# Designing a minibinder against a Kentron acyl-CoA thioester hydrolase

The target was an acyl-CoA thioester hydrolase from unclassified Candidatus Kentron.

Target sequence: MRVYREDTDDLGIVYYANYLKFMGRARSEWLRNLGFDQTVSMRERNITFVIRKVAVDFLRPARLEDMLIVGATLQGFGPASLHFEQEVSSMTGALLCRGHVRIACVSVDTLRPRRVPRDLMMRF

Starting binder: MSNKEKAKKIRKKFKKIVEKYGLYETYKDDVDEIFKLLKKAEDHYEEKFQKILDVIEEKINRINRLAKEKNEEELAKELFKLKKFIYLQSPN

Computed backbone of the complex, before any changes:
Amino acid sequence: MRVYREDTDDLGIVYYANYLKFMGRARSEWLRNLGFDQTVSMRERNITFVIRKVAVDFLRPARLEDMLIVGATLQGFGPASLHFEQEVSSMTGALLCRGHVRIACVSVDTLRPRRVPRDLMMRF
Amino acid sequence: MSNKEKAKKIRKKFKKIVEKYGLYETYKDDVDEIFKLLKKAEDHYEEKFQKILDVIEEKINRINRLAKEKNEEELAKELFKLKKFIYLQSPN
């Protein structure tokens, strides 16, 4: 992905909160690639994933016009959760940001925890 | 598959990992506890079966965390797969 003006502060440096947005998109694509569409699942299955915990190390700034690679690797799971390790890197290979993200599987109507769907568990 | 058959299948998979990676030498007490829990899981009703599997998953997760800290990547991958298999044996 490319860094655009709206992603940056007045100095052309990516505002730190936008890294969470970039990592969130990567997790959504990870789920989609496994056949889990969050919009469809919310409507048809009454399930979604919500963030429970985020820990982020900001190592190097990203700048306007930089090309970024955003990864999501599943590192673990709990009864109602998936645990990711995520990295934001430049196209030149520099590590810019590292995150550990826990998302919880919940019922849309109650926000109460529920088990990760069996069909999703079988795909990774 | 009955709960007894599920527990036996889990025990066979765990036994292969124990033998392949020599877990009795490093994690003897954890391994002994897991086998005791698997035996209990063979004999219990559905409600207790799920609770016993949850405890087994926690004990396997402990070994998995230690394997990662020691950079034993292949063992960690096998324990992750086993934990997932156990997760899928729950009725829901």
């Amino acid at each position: 992905m490319r860094v655009y003006r709206e992603d940056t502060d007045d100095l052309g440096i990516v505002y730190y909160a936008n890294y969470l947005k970039f990592m969130g998109r990567a997790r959504s694509e990870w789920l989609r690639n496994l056949g889990f569409d969050q919009t469809v699942s919310m409507r048809e299955r009454n399930i979604t994933f919500v963030i429970r915990k985020v820990a982020v190390d900001f190592l190097r700034p990203a700048r306007l016009e930089d090309m970024l690679i955003v990864g999501a690797t599943l590192q673990g799971f709990g009864p109602a959760s998936l645990h990711f390790e995520q990295e934001v890197s430049s196209m030149t290979g520099a590590l810019l940001c590292r995150g550990h993200v826990r998302i919880a599987c919940v019922s849309v109507d109650t926000l109460r925890p529920r088990r990760v769907p069996r069909d999703l568990m079988m795909r990774f | 598959m009955s709960n007894k058959e599920k527990a036996k299948k889990i025990r066979k998979k765990f036994k292969k990992i124990v033998e392949k990676y020599g877990l009795y030498e490093t994690y003897k007490d954890d391994v002994d506890e897991i086998f005791k829990l698997l035996k209990k899981a063979e004999d219990h009703y559905e409600e207790k079966f799920q609770k016993i599997l949850d405890v087994i998953e926690e004990k396997i997760n402990r070994i998995n965390r230690l394997a990662k800290e020691k950079n034993e990547e292949e063992l960690a991958k096998e324990l992750f797969k086993l934990k997932k298999f156990i997760y899928l044996q729950s009725p829901n």

All structures and binding outcomes here were predicted by computer, and none was measured.

## Design 1: Q50L, E57T, R65N

Q50L, E57T and R65N, all in binder helix 3, gave a large predicted gain. Gln50 had only grazed target Arg115, whereas Leu50, in a repositioned binder, lay against target Pro79, Ala80, Pro113 and Arg114. Two previously idle positions also engaged: Thr57 met target Gly78 and Pro79, and Asn65 hydrogen-bonded to the target's Gln75 backbone. Leucine plausibly suited the nonpolar proline rings, although no edit was tested alone. This design became the parent sequence.

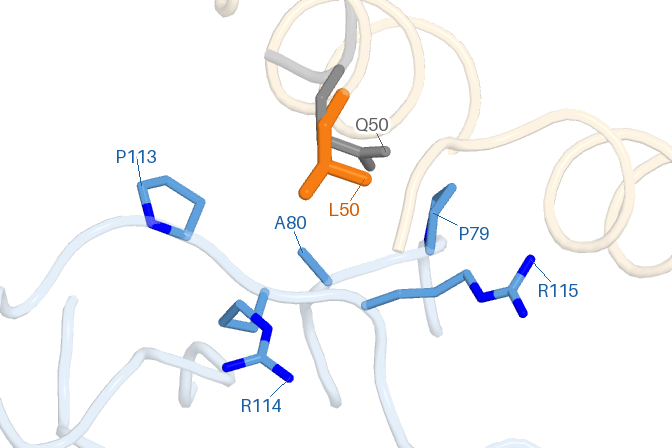
Q50L near target Pro79, Ala80 and Pro113, with the old binder overlaid on the new pose, the old side chain gray, the new one orange and target residues blue. Throughout, dashed lines are the polar contacts of just the one model drawn; the text goes by what most predictions agree on, which may be fewer bonds.

## Design 2: L50E, E58R, Y87W

With L50E, E58R and Y87W, computed binding fell far below the parent sequence. The binder moved, Glu50 lost all of leucine's contacts, and Arg58 lost glutamate's contact with target His83. Trp87 kept most of tyrosine's neighbors but not its hydrogen bonds to the target backbone at Val116 and Arg118. A carboxylate at position 50 was probably costly to bury against prolines.

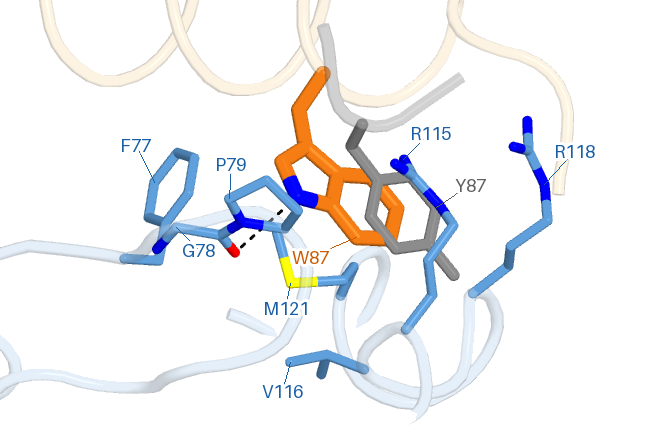
Y87W among target Phe77, Pro79, Val116 and Arg118.

## Design 3: Y45G, K83M

Y45G and K83M made a better predicted binder, which became the parent sequence. Met83 rested against target Phe77 as lysine had, but without a charge beside the ring. Binder loop position 45 stayed off the target, yet nearby binder Glu47 gained a salt bridge to target Arg112 and contact with Pro113. Either a more flexible loop or a less polar helix 4 may have helped.

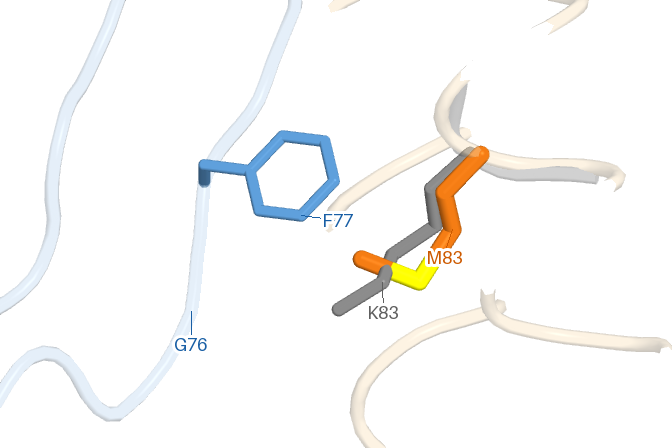
K83M beside target Gly76 and Phe77.

## Design 4: F14L, M83A, Y87M

The calculation strongly disfavored F14L, M83A and Y87M. No reliable bound arrangement emerged, so new contacts could not be read. In the parent sequence, Phe14 lay outside the interface, Met83 touched target Phe77, and Tyr87 hydrogen-bonded to target Arg115, Val116 and Arg118. Shortening one side chain and removing the other's ring and hydroxyl may have undermined helix 4's hold.

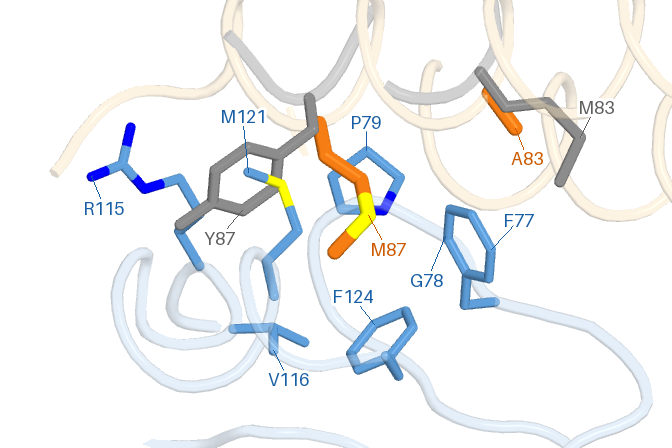
Y87M and M83A with target Phe77, Pro79 and Met121.

## Design 5: L53I, M83G, Y87R

L53I, M83G and Y87R brought a large predicted loss. In the displaced binder, Ile53 lost leucine's faint contact with target Pro79, and Gly83 scarcely reached target Phe77. Arg87 kept tyrosine's bond to the target's Val116 backbone but put a positive charge beside target Arg115. Repulsion and glycine's low helix propensity were both plausible costs.

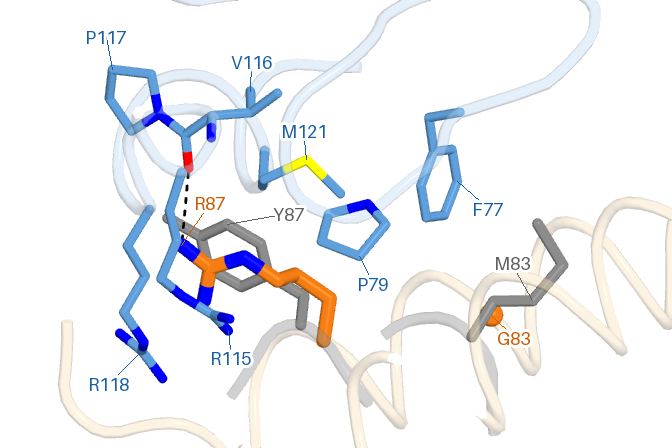
Y87R and M83G near target Phe77, Arg115 and Val116.

## Design 6: L50A, L53Y, P91A

L50A, L53Y and P91A produced a much poorer predicted binder. Ala91 reached target Arg118, but neither Ala50 nor Tyr53 held a lasting contact. The binder settled differently, and its Glu47 left target Arg112 and Pro113. Alanine was probably too short to span target Pro79 and Pro113 as leucine had.

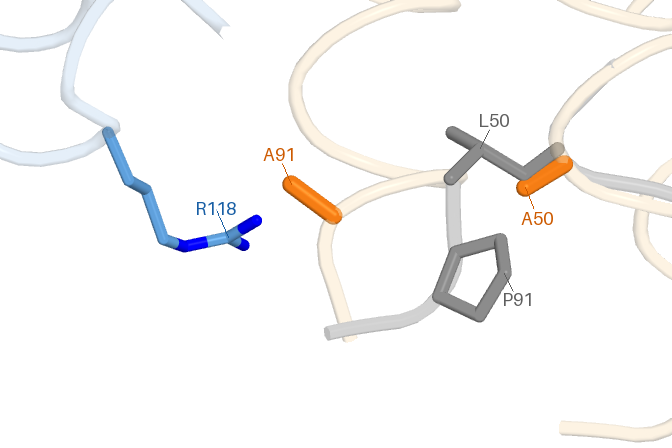
L50A and P91A with target Arg118, the old binder overlaid on the new pose.

## Design 7: L50V, L53T, D54N

After L50V, L53T and D54N, computed binding dropped steeply. Binder Asp54 had formed a salt bridge with target Arg102 and hydrogen bonds with Ala80 and Ser81. In the rearranged complex, neutral Asn54 merely touched target Pro79, Val50 skimmed target Arg115, and Thr53 was unengaged. Both aspartate's charge and leucine's reach may have been missed.

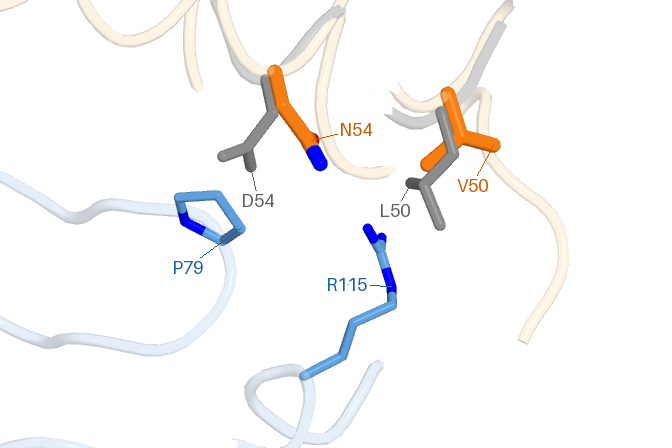
D54N and L50V with target Pro79 and Arg115, the old binder overlaid on the new pose.

## Design 8: A41L, L50Q, T57N

A41L, L50Q and T57N were disfavored by the calculation. Binder position 41 stayed outside the interface. Gln50 traded leucine's proline-rich patch for target Arg115, and in the altered docking Asn57 lost threonine's contacts with target Gly78 and Pro79. This suggested that Leu50 helped hold helix 3 in place.

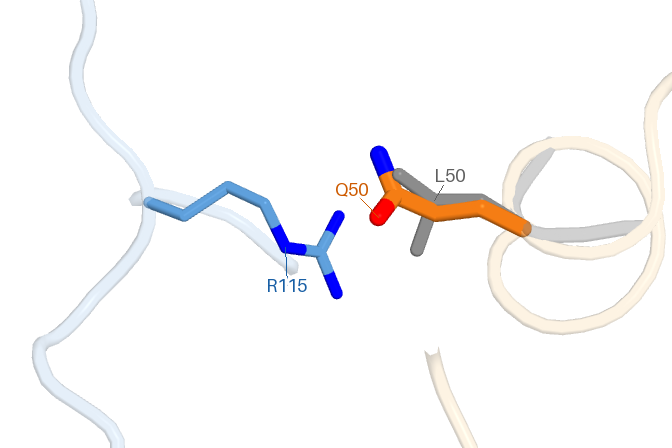
L50Q beside target Arg115, the old binder overlaid on the new pose.

## Design 9: K84M, I86R, L88W

Combining K84M, I86R and L88W caused a large predicted loss, and the complex was too uncertain to interpret. In the parent sequence, Ile86 and Leu88 had been marginal, but Lys84 had lain along target Phe77 and Met121 and bonded to the backbone of Met121 and Phe124. Methionine lacked the amino group for those bonds, one possible cause.

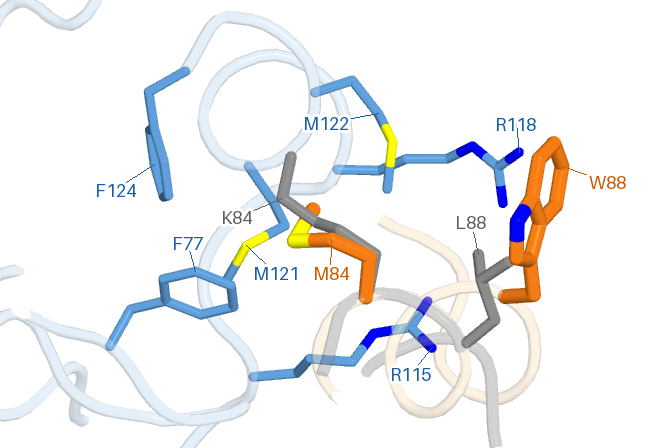
K84M and L88W overlaid on the earlier pose, near target Phe77, Met121 and Phe124.

## Design 10: Y87M, S90A, N92Q

Y87M, S90A and N92Q sent computed binding sharply down. Ala90 preserved serine's backbone bond to target Arg115, and Gln92 added a bond to that arginine. Met87 nestled among target Phe77, Pro79 and Met121 but made none of tyrosine's hydrogen bonds, suggesting that nonpolar contact alone was insufficient there.

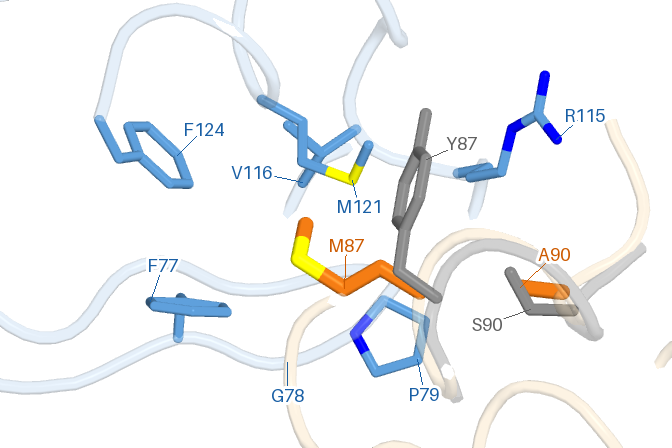
Y87M and S90A with target Phe77, Pro79, Arg115 and Met121.

## Design 11: D54Y, F80N, P91D

The design carrying D54Y, F80N and P91D was a far poorer predicted binder. Asp91 gained a salt bridge to target Arg115, and Asn80 still touched target Phe77, though without an aromatic ring. Tyr54 kept only target Pro79, giving up aspartate's polar network. Those sacrifices apparently outweighed the new ion pair.

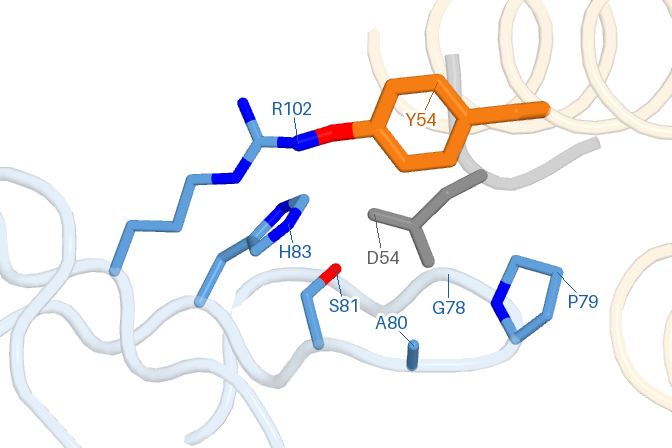
D54Y near target Pro79, Ala80, Ser81 and Arg102.

## Design 12: L50F, M83P, S90I

L50F, M83P and S90I were heavily disfavored. All three positions kept their target partners, and Phe50 even added target Arg115, so the contacts explained little. Proline, with no backbone amide hydrogen, may have destabilized helix 4, or the bulkier residues may have fitted less well.

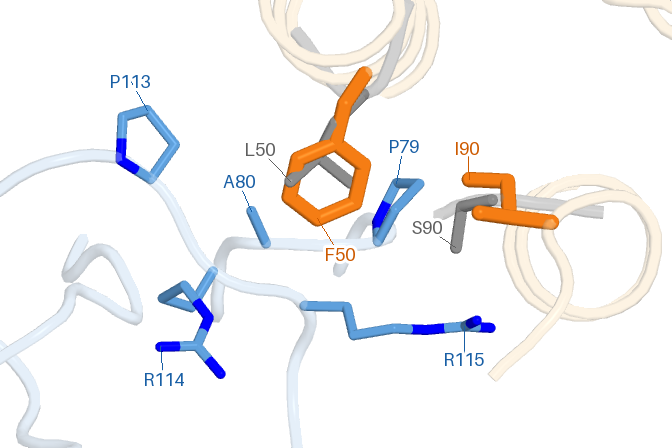
L50F and S90I with target Pro79, Pro113 and Arg115.

## Design 13: F80K, S90L, P91N

F80K, S90L and P91N led to a large predicted loss. Lys80 exchanged phenylalanine's contact with target Phe77 for a bond to the target's Phe124 backbone, while binder Lys84 let go of target Met121. Leu90 and Asn91 largely preserved their predecessors' contacts, which pointed tentatively to the disturbance along helix 4.

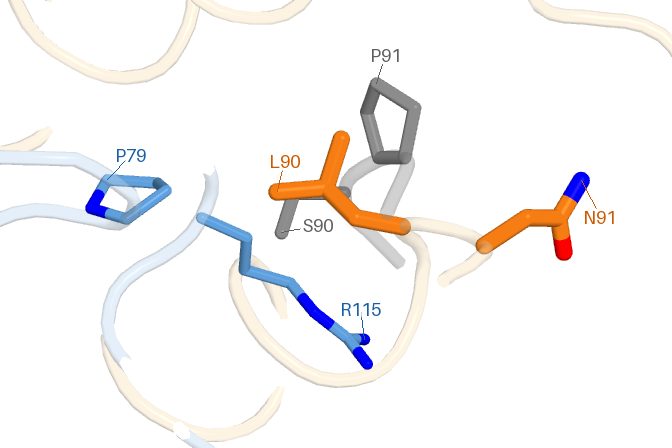
S90L and P91N beside target Pro79 and Arg115.

## Design 14: F80Q, S90I, N92R

With F80Q, S90I and N92R, computed binding fell a long way, and the binder could not be placed reliably. Gln80 removed the ring that had met target Phe77, Ile90 added bulk where serine had met target Pro79, and Arg92 put positive charge where asparagine had approached target Arg114 and Arg115. Any of these could have contributed.

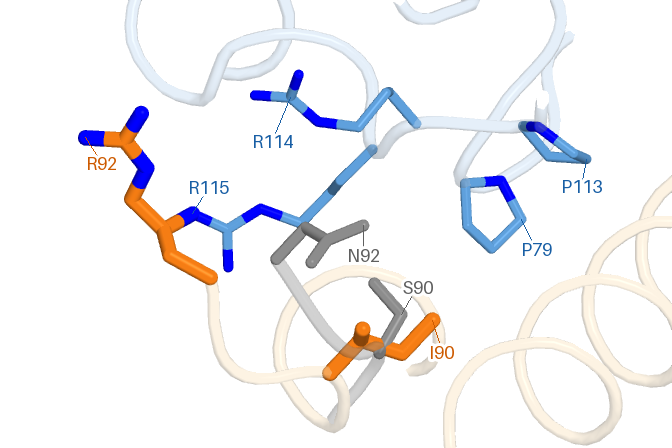
S90I and N92R with target Pro79, Arg114 and Arg115.

## Design 15: K51I, T57N, N65R

K51I, T57N and N65R were favored by the calculation and entered the parent sequence. Ile51 reached target Pro113, where lysine had made no lasting contact. Asn57 retained threonine's contacts with target Gly78 and Pro79 and added a hydrogen bond to the Phe77 backbone. Binder position 65 remained marginal. Asn57 had not made that bond in design 8, so it may have depended on Leu50 positioning the helix.

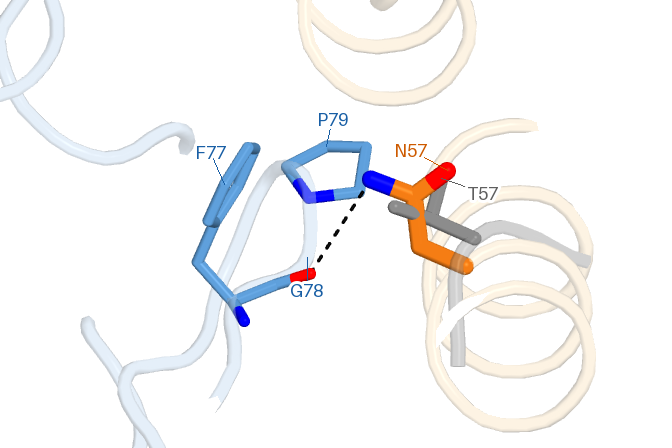
T57N beside target Phe77, Gly78 and Pro79.

## Design 16: K40E, L50Q, N71G

K40E, L50Q and N71G gave a predicted loss against the new parent sequence. Binder positions 40 and 71 stayed off the target. Gln50 again left leucine's patch for target Arg115, and as the binder moved, its Glu47 and Ile51 lost target Pro113. The resemblance to design 8 strengthened the case for leucine.

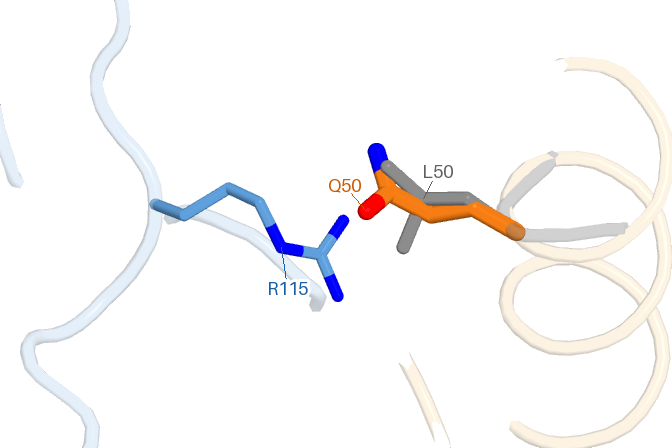
L50Q with target Arg115, the old binder overlaid on the new pose.

## Design 17: N57D, E58T, K84Q

N57D, E58T and K84Q yielded a much poorer predicted binder. Asp57, lacking asparagine's side-chain donor, lost the bond to the target's Phe77 backbone. Thr58 gave up glutamate's salt bridge to target Arg102, and Gln84 kept none of lysine's contacts. The separate costs could not be resolved.

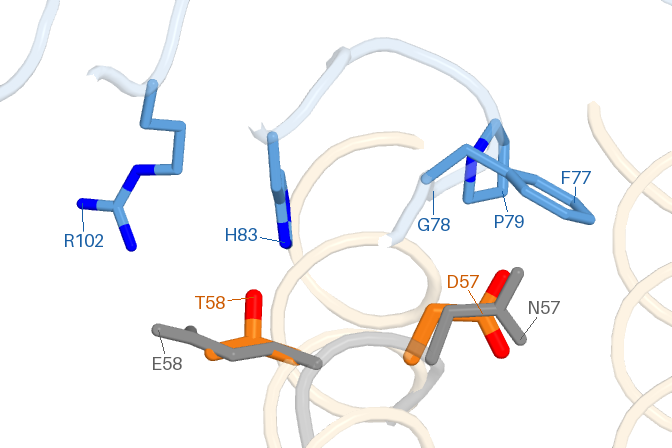
N57D and E58T near target Phe77, His83 and Arg102.

## Design 18: L50V, K84Y, P91I

L50V, K84Y and P91I lowered computed binding greatly. Ile91 leaned on target Arg115, but Val50 only brushed target Pro79 and Ala80. Tyr84 still touched target Phe77 and Met121, without lysine's bonds to the target backbone. Lost reach and lost hydrogen bonds were both likely factors.

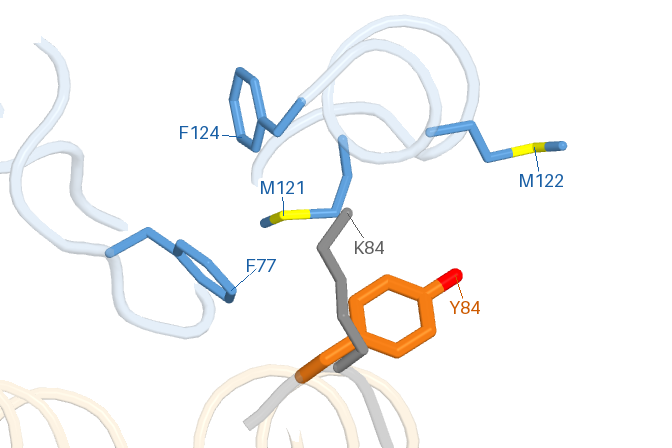
K84Y among target Phe77, Met121 and Phe124.

## The final sequence

Design 15 was the best overall and a far better predicted binder than the start. It carried Y45G, Q50L, K51I, E57N and K83M, with position 65 back at its original arginine.

Final binder: MSNKEKAKKIRKKFKKIVEKYGLYETYKDDVDEIFKLLKKAEDHGEEKFLIILDVINEKINRINRLAKEKNEEELAKELFKLMKFIYLQSPN

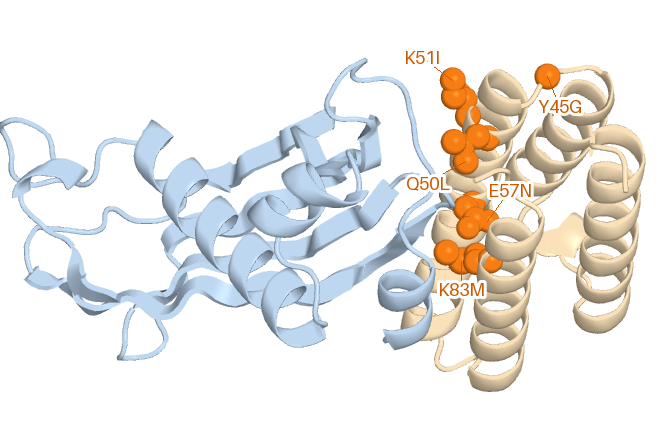
The final complex, with the target pale blue, the binder pale orange and side chains that differ from the start as orange spheres.

## What this target wanted from a binder

The predictions favored two binder helices gripping the target's Phe77 to Ala80 stretch and its C-terminal segment. Because edits always came in groups, preferences at single positions remained inferences.

On binder helix 3, they favored nonpolar Leu50 against target Pro79 and Pro113, with Ile51 also on Pro113 and Asn57 donating a hydrogen bond to the target's Phe77 backbone. Acidic side chains met the arginines: binder Glu47 paired with target Arg112, and binder Asp54 and Glu58 with target Arg102.

On helix 4, they favored nonpolar Phe80 and Met83 against target Phe77. Binder Lys84 and Tyr87 each combined a hydrocarbon surface with a polar tip that bonded to the target backbone. Just beyond, the binder's small Ser90 bonded through its own backbone to target Arg115.

The predictions disfavored designs with short or polar residues at binder position 50, polar residues at 80, alanine, glycine or proline at 83, or added positive charge near target Arg115. Every design that replaced binder Asp54, Glu58, Lys84, Tyr87 or Ser90 was a large predicted loss, even when it gained contacts elsewhere.